Biochemist: The target is TetX: MNLLSDKNVAIIGGGPVGLTMAKLLQQNGIDVSVYERDNDREARIFGGTLDLHKGSGQEAMKKAGLLQTYYDLALPMGVNIADEKGNILSTKNVKPENRFDNPEINRNDLRAILLNSLENDTVIWDRKLVMLEPGKKKWTLTFENKPSETADLLFLPMAGCPR

The starting minibinder is: MSTIKFKFLIPLDSDDDDDTFEIDVEANEDNKEEKIKDLKKEAKKLKKKEKKKGKNKDLMDILKFIIELISPLLKAFLK

In silico complex, binder last:
């Protein structure tokens, strides 16, 4: 609110890490733009699946109001479906193993969940970053064949993690 | 996912236009709490240094906020 209320954050890359940080920033009222080199939201991400741990990753989805959608995509079999208060709305038979502890989700499905949860126009597509220039209090972002942008802070997911 | 890597880049208000503060995180499930502790220590050192110069007055508050977001981010992707 008063910490970064007049500032914006630029995120370079619209993979799961970048989009999750964007959601966390927006939940705290911070202006954020995600610059993604893919042409649009229909571009496929290769790299297999991710698992979200029940105690940590699923809590992030719950805070975003996305837990139901996550379960529908990550677990094609029986689940407990609950409302925002945790009340069980329906139950399907599940195996006795704790199948919700570490459910796996396709990276493209996770991307879609996160994209749908963000404010409109948060992700700016077709933006290949070619130069970063620090100024006195601002970064200048130069994109290939696109207008430059500025930001107060940069978040850069790196090659060693999922996009 | 076994390892997550990212950076936060913050330009500093100084006489040198390329002066920046960089939060560089490479974490796994074994070291994520240590990384957060180290970031807090670095932030305190930077705030002390910048307070002597009389610049970047809100820097520690900004760094504390960013570090508070790093914890749930790491928990989302690390075991």
């Amino acid at each position: 609110m008063n910490l970064l209320s007049d500032k914006n954050v630029a995120i370079i890359g619209g993979g799961p890490v970048g989009l999750t940080m964007a959601k966390l920033l927006q939940q705290n009222g911070i202006d954020v733009s995600v610059y993604e080199r893919d042409n649009d939201r229909e571009a496929r991400i290769f790299g297999g699946t991710l698992d979200l741990h029940k105690g940590s990753g699923q809590e992030a989805m719950k805070k975003a109001g996305l837990l139901q959608t996550y379960y529908d995509l990550a677990l094609p079999m029986g689940v407990n479906i609950a409302d925002e208060k945790g009340n069980i709305l329906s139950t399907k038979n599940v195996k006795p193993e704790n199948r919700f502890d570490n459910p796996e989700i396709n990276r493209n499905d996770l991307r879609a969940i996160l994209l749908n949860s963000l404010e409109n126009d948060t992700v700016i597509w077709d933006r290949k970053l070619v130069m970063l220039e620090p100024g006195k209090k601002k970064w200048t972002l130069t994109f290939e064949n696109k207008p430059s942008e500025t930001a107060d802070l940069l978040f850069l997911p790196m090659a060693g993690c999922p996009r | 996912m076994s390892t997550i890597k990212f950076k936060f880049l913050i330009p500093l208000d100084s006489d040198d236009d390329d002066d920046t503060f960089e939060i560089d995180v490479e974490a796994n499930e074994d070291n994520k709490e240590e990384k957060i502790k180290d970031l807090k220590k670095e932030a305190k050192k930077l705030k002390k240094k910048e307070k002597k110069k009389g610049k970047n007055k809100d820097l520690m508050d900004i760094l504390k906020f960013i570090i508070e977001l790093i914890s749930p981010l790491l928990k989302a992707f690390l075991k």

Structural biologist: All structures and effects on binding here are computed, not measured.

Biochemist: The first trial is F8M+L9I+D18E. In the binder's first strand, Phe8 touches target Met21 and Phe155, and Leu9 pairs backbones with target Leu154; loop residue Asp18 grazes target Pro134. Would predicted binding get stronger?

Structural biologist: No, it is predicted to weaken. Met8 moves to target Leu153, Ile9 loses the pairing, and Glu18 forms a salt bridge with target Lys136. The strand slips along its partner, which probably outweighs that bridge.

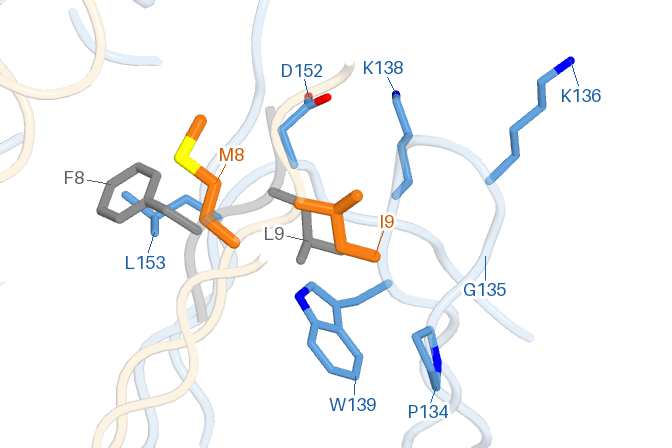
L9I and F8M near target Trp139 and Leu153, with the old binder overlaid on the new pose (old side chains gray, new orange, target blue). Dashes in these pictures mark polar contacts in a single prediction; a bond that most other predictions lack is treated as absent in the text.

Biochemist: In which direction does F8S+D17W+I62D push modelled binding? Binder Asp17 skims target Pro134, and Ile62, in the second helix, touches target Leu4.

Structural biologist: Sharply downward in the prediction, with no reliable placement of the binder. Putting polar groups at two hydrophobic contacts is a plausible cause.

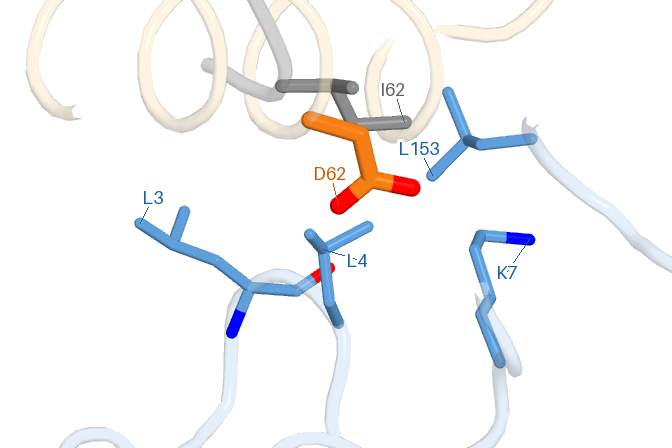
I62D overlaid on the earlier pose, near target Leu4 and Leu153.

Biochemist: Does K5A+P11L+P72I weaken or strengthen predicted binding? Binder Lys5 pairs with target Met158, Pro11 meets target Lys137 through Trp139, and helical Pro72 touches target Leu24.

Structural biologist: It strengthens predicted binding and becomes the working design. Ala5 keeps the pairing, Leu11 adds target Pro134, and Ile72 adds target Ala60, although binder Asp13 loses its salt bridge. Replacing prolines may steady both strand and helix, but no substitution is isolated.

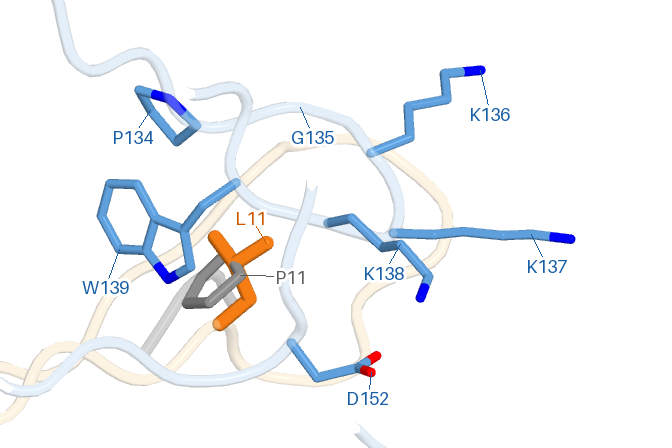
P11L beside target Pro134 through Trp139.

Biochemist: Say we introduce F8Q+L69K+K79M. Binder Phe8 and Leu69 share target Met21, and terminal Lys79 touches target His53. Expected gain, loss, or no real change?

Structural biologist: A large predicted loss, leaving no trustworthy pose. Burying an amide and a charge against a hydrophobic surface is probably costly.

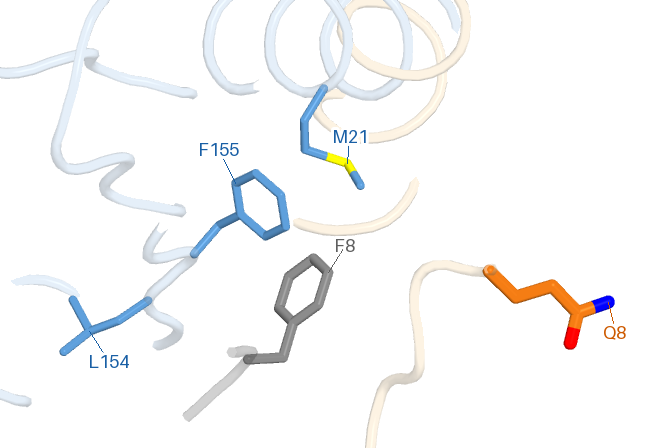
F8Q overlaid on the earlier pose, near target Met21, Leu154 and Phe155.

Biochemist: How would D58A+F65L+L73I fare? Along the binder's helix, Asp58 has no steady partner, Phe65 touches target Leu4, Asn28 and Ile30, and Leu73 touches target Val17, Thr20 and Phe155.

Structural biologist: It is predicted to do better and becomes the working design. Ala58 and neighbouring Leu59 reach target Lys7, Leu65 releases target Leu4, and Ile73 trades target Phe155 for Met21. Together they may seat the helix better.

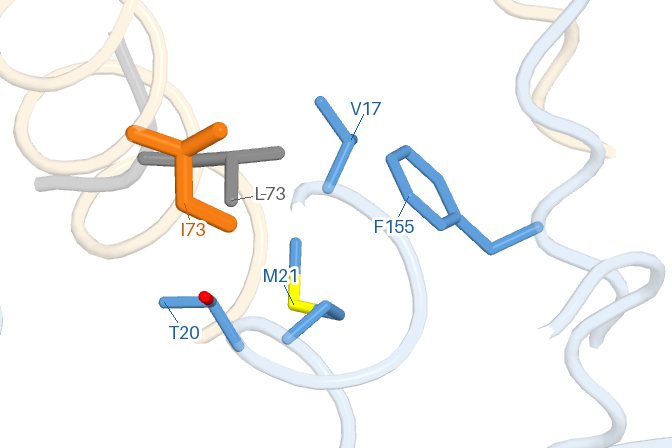
L73I among target Val17, Thr20, Met21 and Phe155.

Biochemist: Would K7T+I62L+A76M make predicted binding stronger? Binder Lys7 pairs with target Leu156, Ile62 touches target Lys7, Ile30 and Leu153, and helical Ala76 hardly reaches target Leu52.

Structural biologist: No, it is predicted to stay about the same, so the working design stands. Thr7 keeps the pairing, Leu62 trades target Lys7 for Val9, and Met76 settles among target Leu52, Met61 and Leu110. Contacts lost elsewhere may offset this.

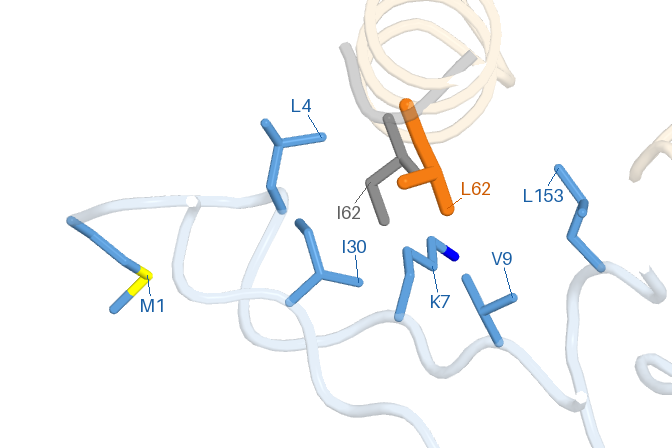
I62L near target Lys7, Val9, Ile30 and Leu153.

Biochemist: Which way does F6I+K7T+A76M push modelled binding? Phe6, on the binder's strand, rests against target Phe155.

Structural biologist: Downward, by prediction. Ile6 still touches that ring and Met76 reaches its pocket, but binder Ala58 and Leu59 leave target Lys7. Given the previous trial, I suspect F6I.

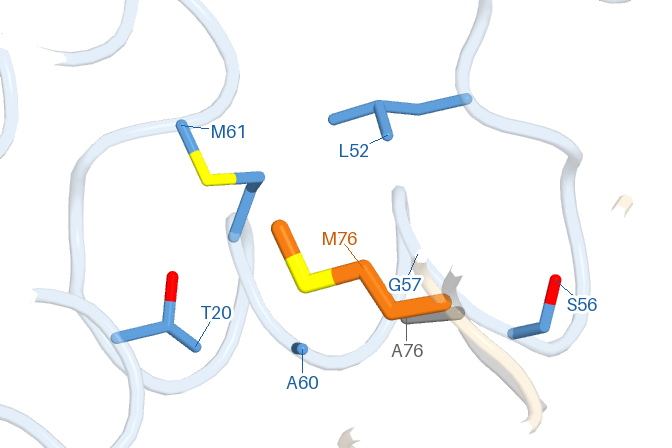
A76M among target Thr20, Leu52, Gly57 and Met61.

Biochemist: Does K32Q+I62L+A76M weaken or strengthen predicted binding? Lys32, in the binder's first helix, has no lasting target contact.

Structural biologist: Neither; the prediction holds steady. Gln32 stays uninvolved, while Leu62 and Met76 largely repeat their earlier contacts, again without net benefit.

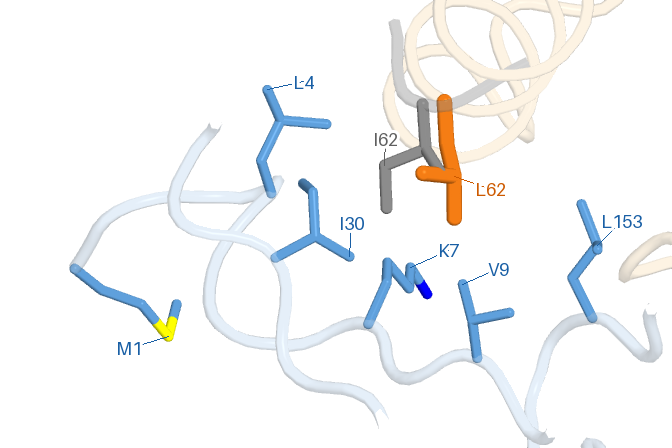
I62L beside target Val9, Ile30 and Leu153.

Biochemist: Suppose we make L11I+L65Y+K75R. Binder Leu11 lies against the target loop before Trp139, Leu65 touches target Asn28 and Ile30, and Lys75 brushes target Ser56. Gain, loss, or neither?

Structural biologist: A predicted loss. Ile11 and Arg75 change little, while Tyr65 hydrogen-bonds to target Asn28. Its bulk may displace the helix, since binder Ala58 and Leu59 lose target Lys7.

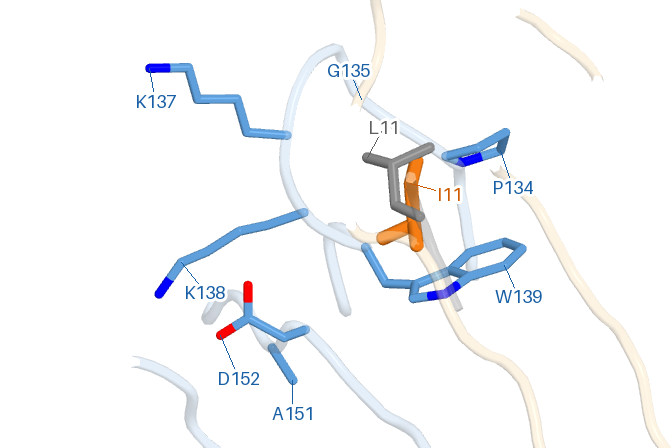
L11I near target Pro134, Trp139 and Asp152.

Biochemist: How would I62L+A76M alone compare, changing just the contact with target Ile30 and the glancing one with target Leu52?

Structural biologist: It is predicted to match the working design. Leu62 again finds target Val9, and Met76 its pocket. This suggests that K7T and K32Q matter little alongside this pair.

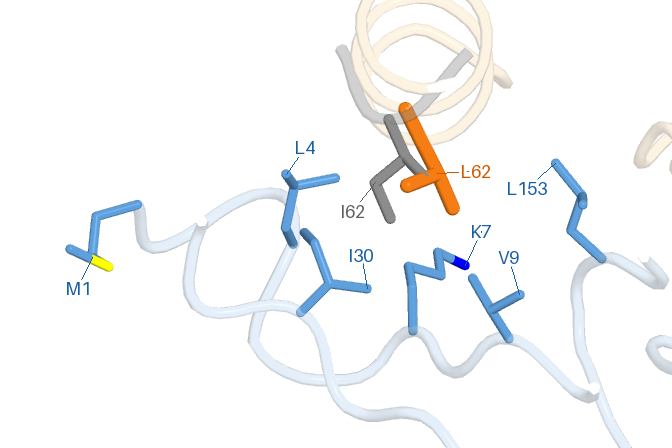
I62L with target Val9, Ile30 and Leu153.

Biochemist: Would F6M+D13N+F77A strengthen modelled binding? Binder Phe6 touches target Phe155, Asp13 now lacks a partner, and helical Phe77 covers target Pro16, Val17 and Thr20.

Structural biologist: No, it is predicted to weaken greatly. Met6 keeps its partner and Asn13 grazes target Lys137, but Ala77 retains only a backbone hydrogen bond, newly made to target His53. Losing either aromatic ring could be responsible.

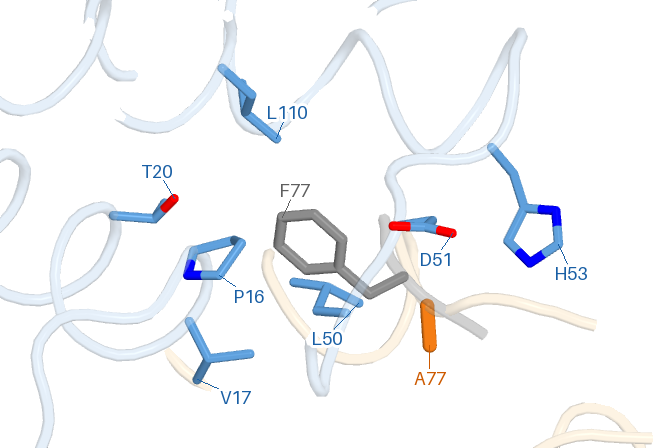
F77A near target Pro16, Val17, Thr20 and His53.

Biochemist: Where does F6I+K7T push predicted binding? The old residues face target Phe155 and Leu156.

Structural biologist: Steeply downward, as modelled. Both keep their partners, yet binder Ala58 and Leu59 come away. Since K7T appears tolerated, F6I is the likely cause, though its own contacts don't show why. The milder loss with A76M present suggests that methionine helps there.

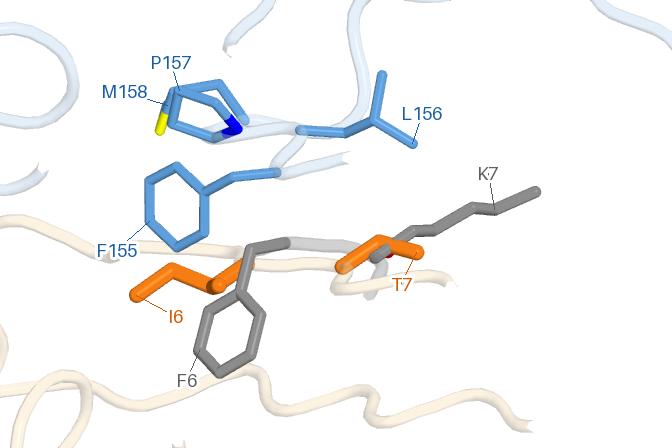
K7T and F6I along target Phe155 through Met158.

Biochemist: Does F8V+A76M weaken or strengthen modelled binding? Binder Phe8 now lies along target Leu153 through Phe155, and Ala76 only skims target Leu52 and Gly57.

Structural biologist: It strengthens predicted binding and becomes the working design. Val8 keeps target Leu153 and Phe155, and Met76 engages target Leu52, Gly57 and Met61. Binder Phe77 gains target Leu110, and Lys79 forms a salt bridge with target Asp51. Valine suits strands and may leave the helix room to settle, but it is never tried alone.

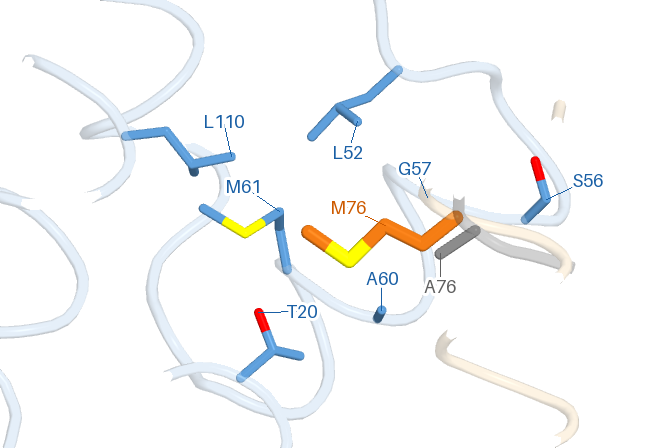
A76M among target Leu52, Gly57, Met61 and Leu110.

Biochemist: Say we add F6I+I62L, where Phe6 touches target Phe155 and Ile62 touches target Lys7 and Ile30. Gain, loss, or no real change?

Structural biologist: A large predicted loss. Ile6 switches to target Met21, and Leu62 to target Leu4 and Leu153. Isoleucine again seems a poor stand-in for the flat ring.

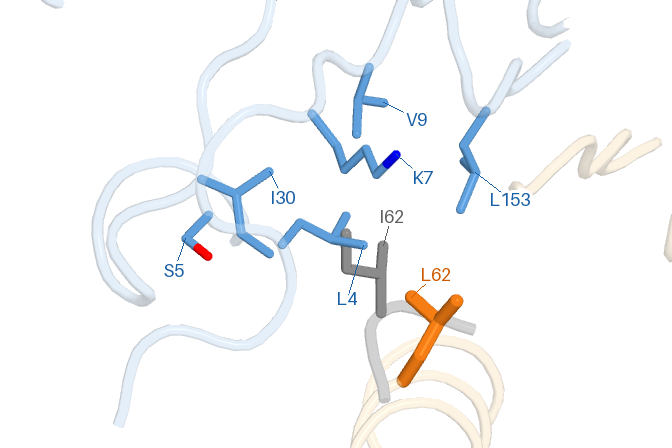
I62L near target Leu4, Lys7, Ile30 and Leu153.

Biochemist: How would F6Y+L11R+L65F fare? The old residues touch target Phe155, Trp139 and Ile30, respectively.

Structural biologist: Worse than the working design, by prediction. Tyr6 spreads to target Val17 and Cys161, Arg11 hydrogen-bonds to the backbone of target Gly135, and Phe65 adds target Leu3. However, binder Lys7 and Leu9 lose their packing against target Leu156, so the extra bulk may spoil the fit.

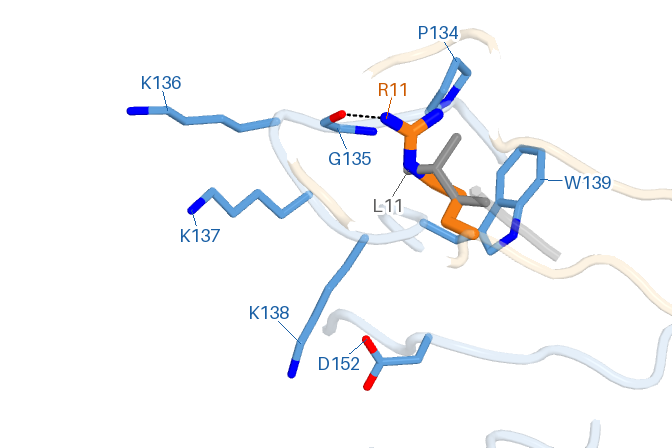
L11R near target Gly135, Trp139 and Asp152.

Biochemist: In which direction does A5G+I66T+F77W push modelled binding? Binder Ala5 pairs with target Met158, helical Ile66 touches target Leu153, and Phe77 sits among target Pro16, Val17, Leu50 and Leu110.

Structural biologist: Far downward in the prediction. Trp77 keeps those partners, Gly5 retains only the backbone pairing, and Thr66 moves to target Phe155, which binder Phe6 leaves. A floppier strand, a buried hydroxyl or an oversized ring could each contribute.

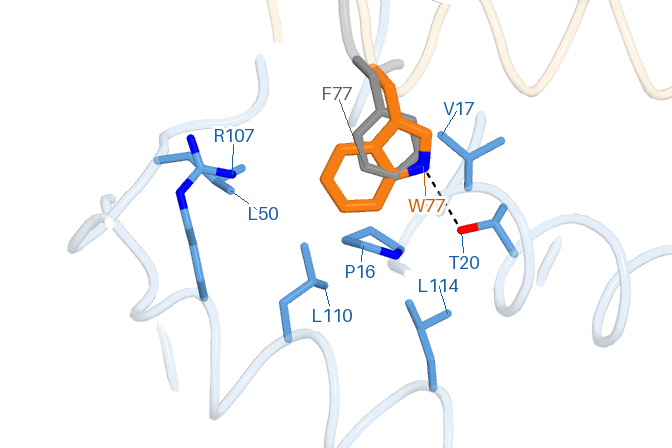
F77W among target Pro16, Val17, Leu50 and Leu110.

Biochemist: Which design comes out best overall?

Structural biologist: The one carrying K5A+F8V+P11L+D58A+F65L+P72I+L73I+A76M. It has a confidently modelled interface and is predicted to bind far better than the start: MSTIAFKVLILLDSDDDDDTFEIDVEANEDNKEEKIKDLKKEAKKLKKKEKKKGKNKALMDILKLIIELISIILKMFLK

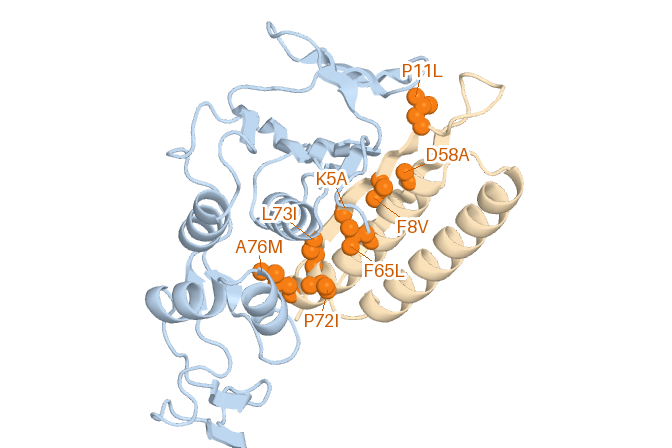
The final complex, with the target pale blue, the binder pale orange and the changed side chains as orange spheres.

Biochemist: So what does this target want from a binder?

Structural biologist: The predictions favor a paired strand beside a hydrophobic helix. Binder positions 5, 7 and 9 bond through their backbones to target Met158, Leu156 and Leu154. Along that strand, keep Phe6 against target Phe155, a compact hydrophobic residue at 8, and leucines at 9 and 11 by target Trp139.

On the helix, they favor alanine at 58 and aliphatic side chains at 62, 65, 66, 69, 72 and 73, covering the surface around target Met21, Ile30 and Leu153. Met76, combined with Val8, fills the space by target Leu52 and Met61, while Phe77 covers target Pro16 and Val17.

They disfavor isoleucine at binder position 6, and combinations that put polar residues at 8, 62, 66 or 69, restore an aromatic ring at 65, or replace Phe77. Because the substitutions come in groups, these preferences are inferences, and extra contacts alone do not ensure better predicted binding.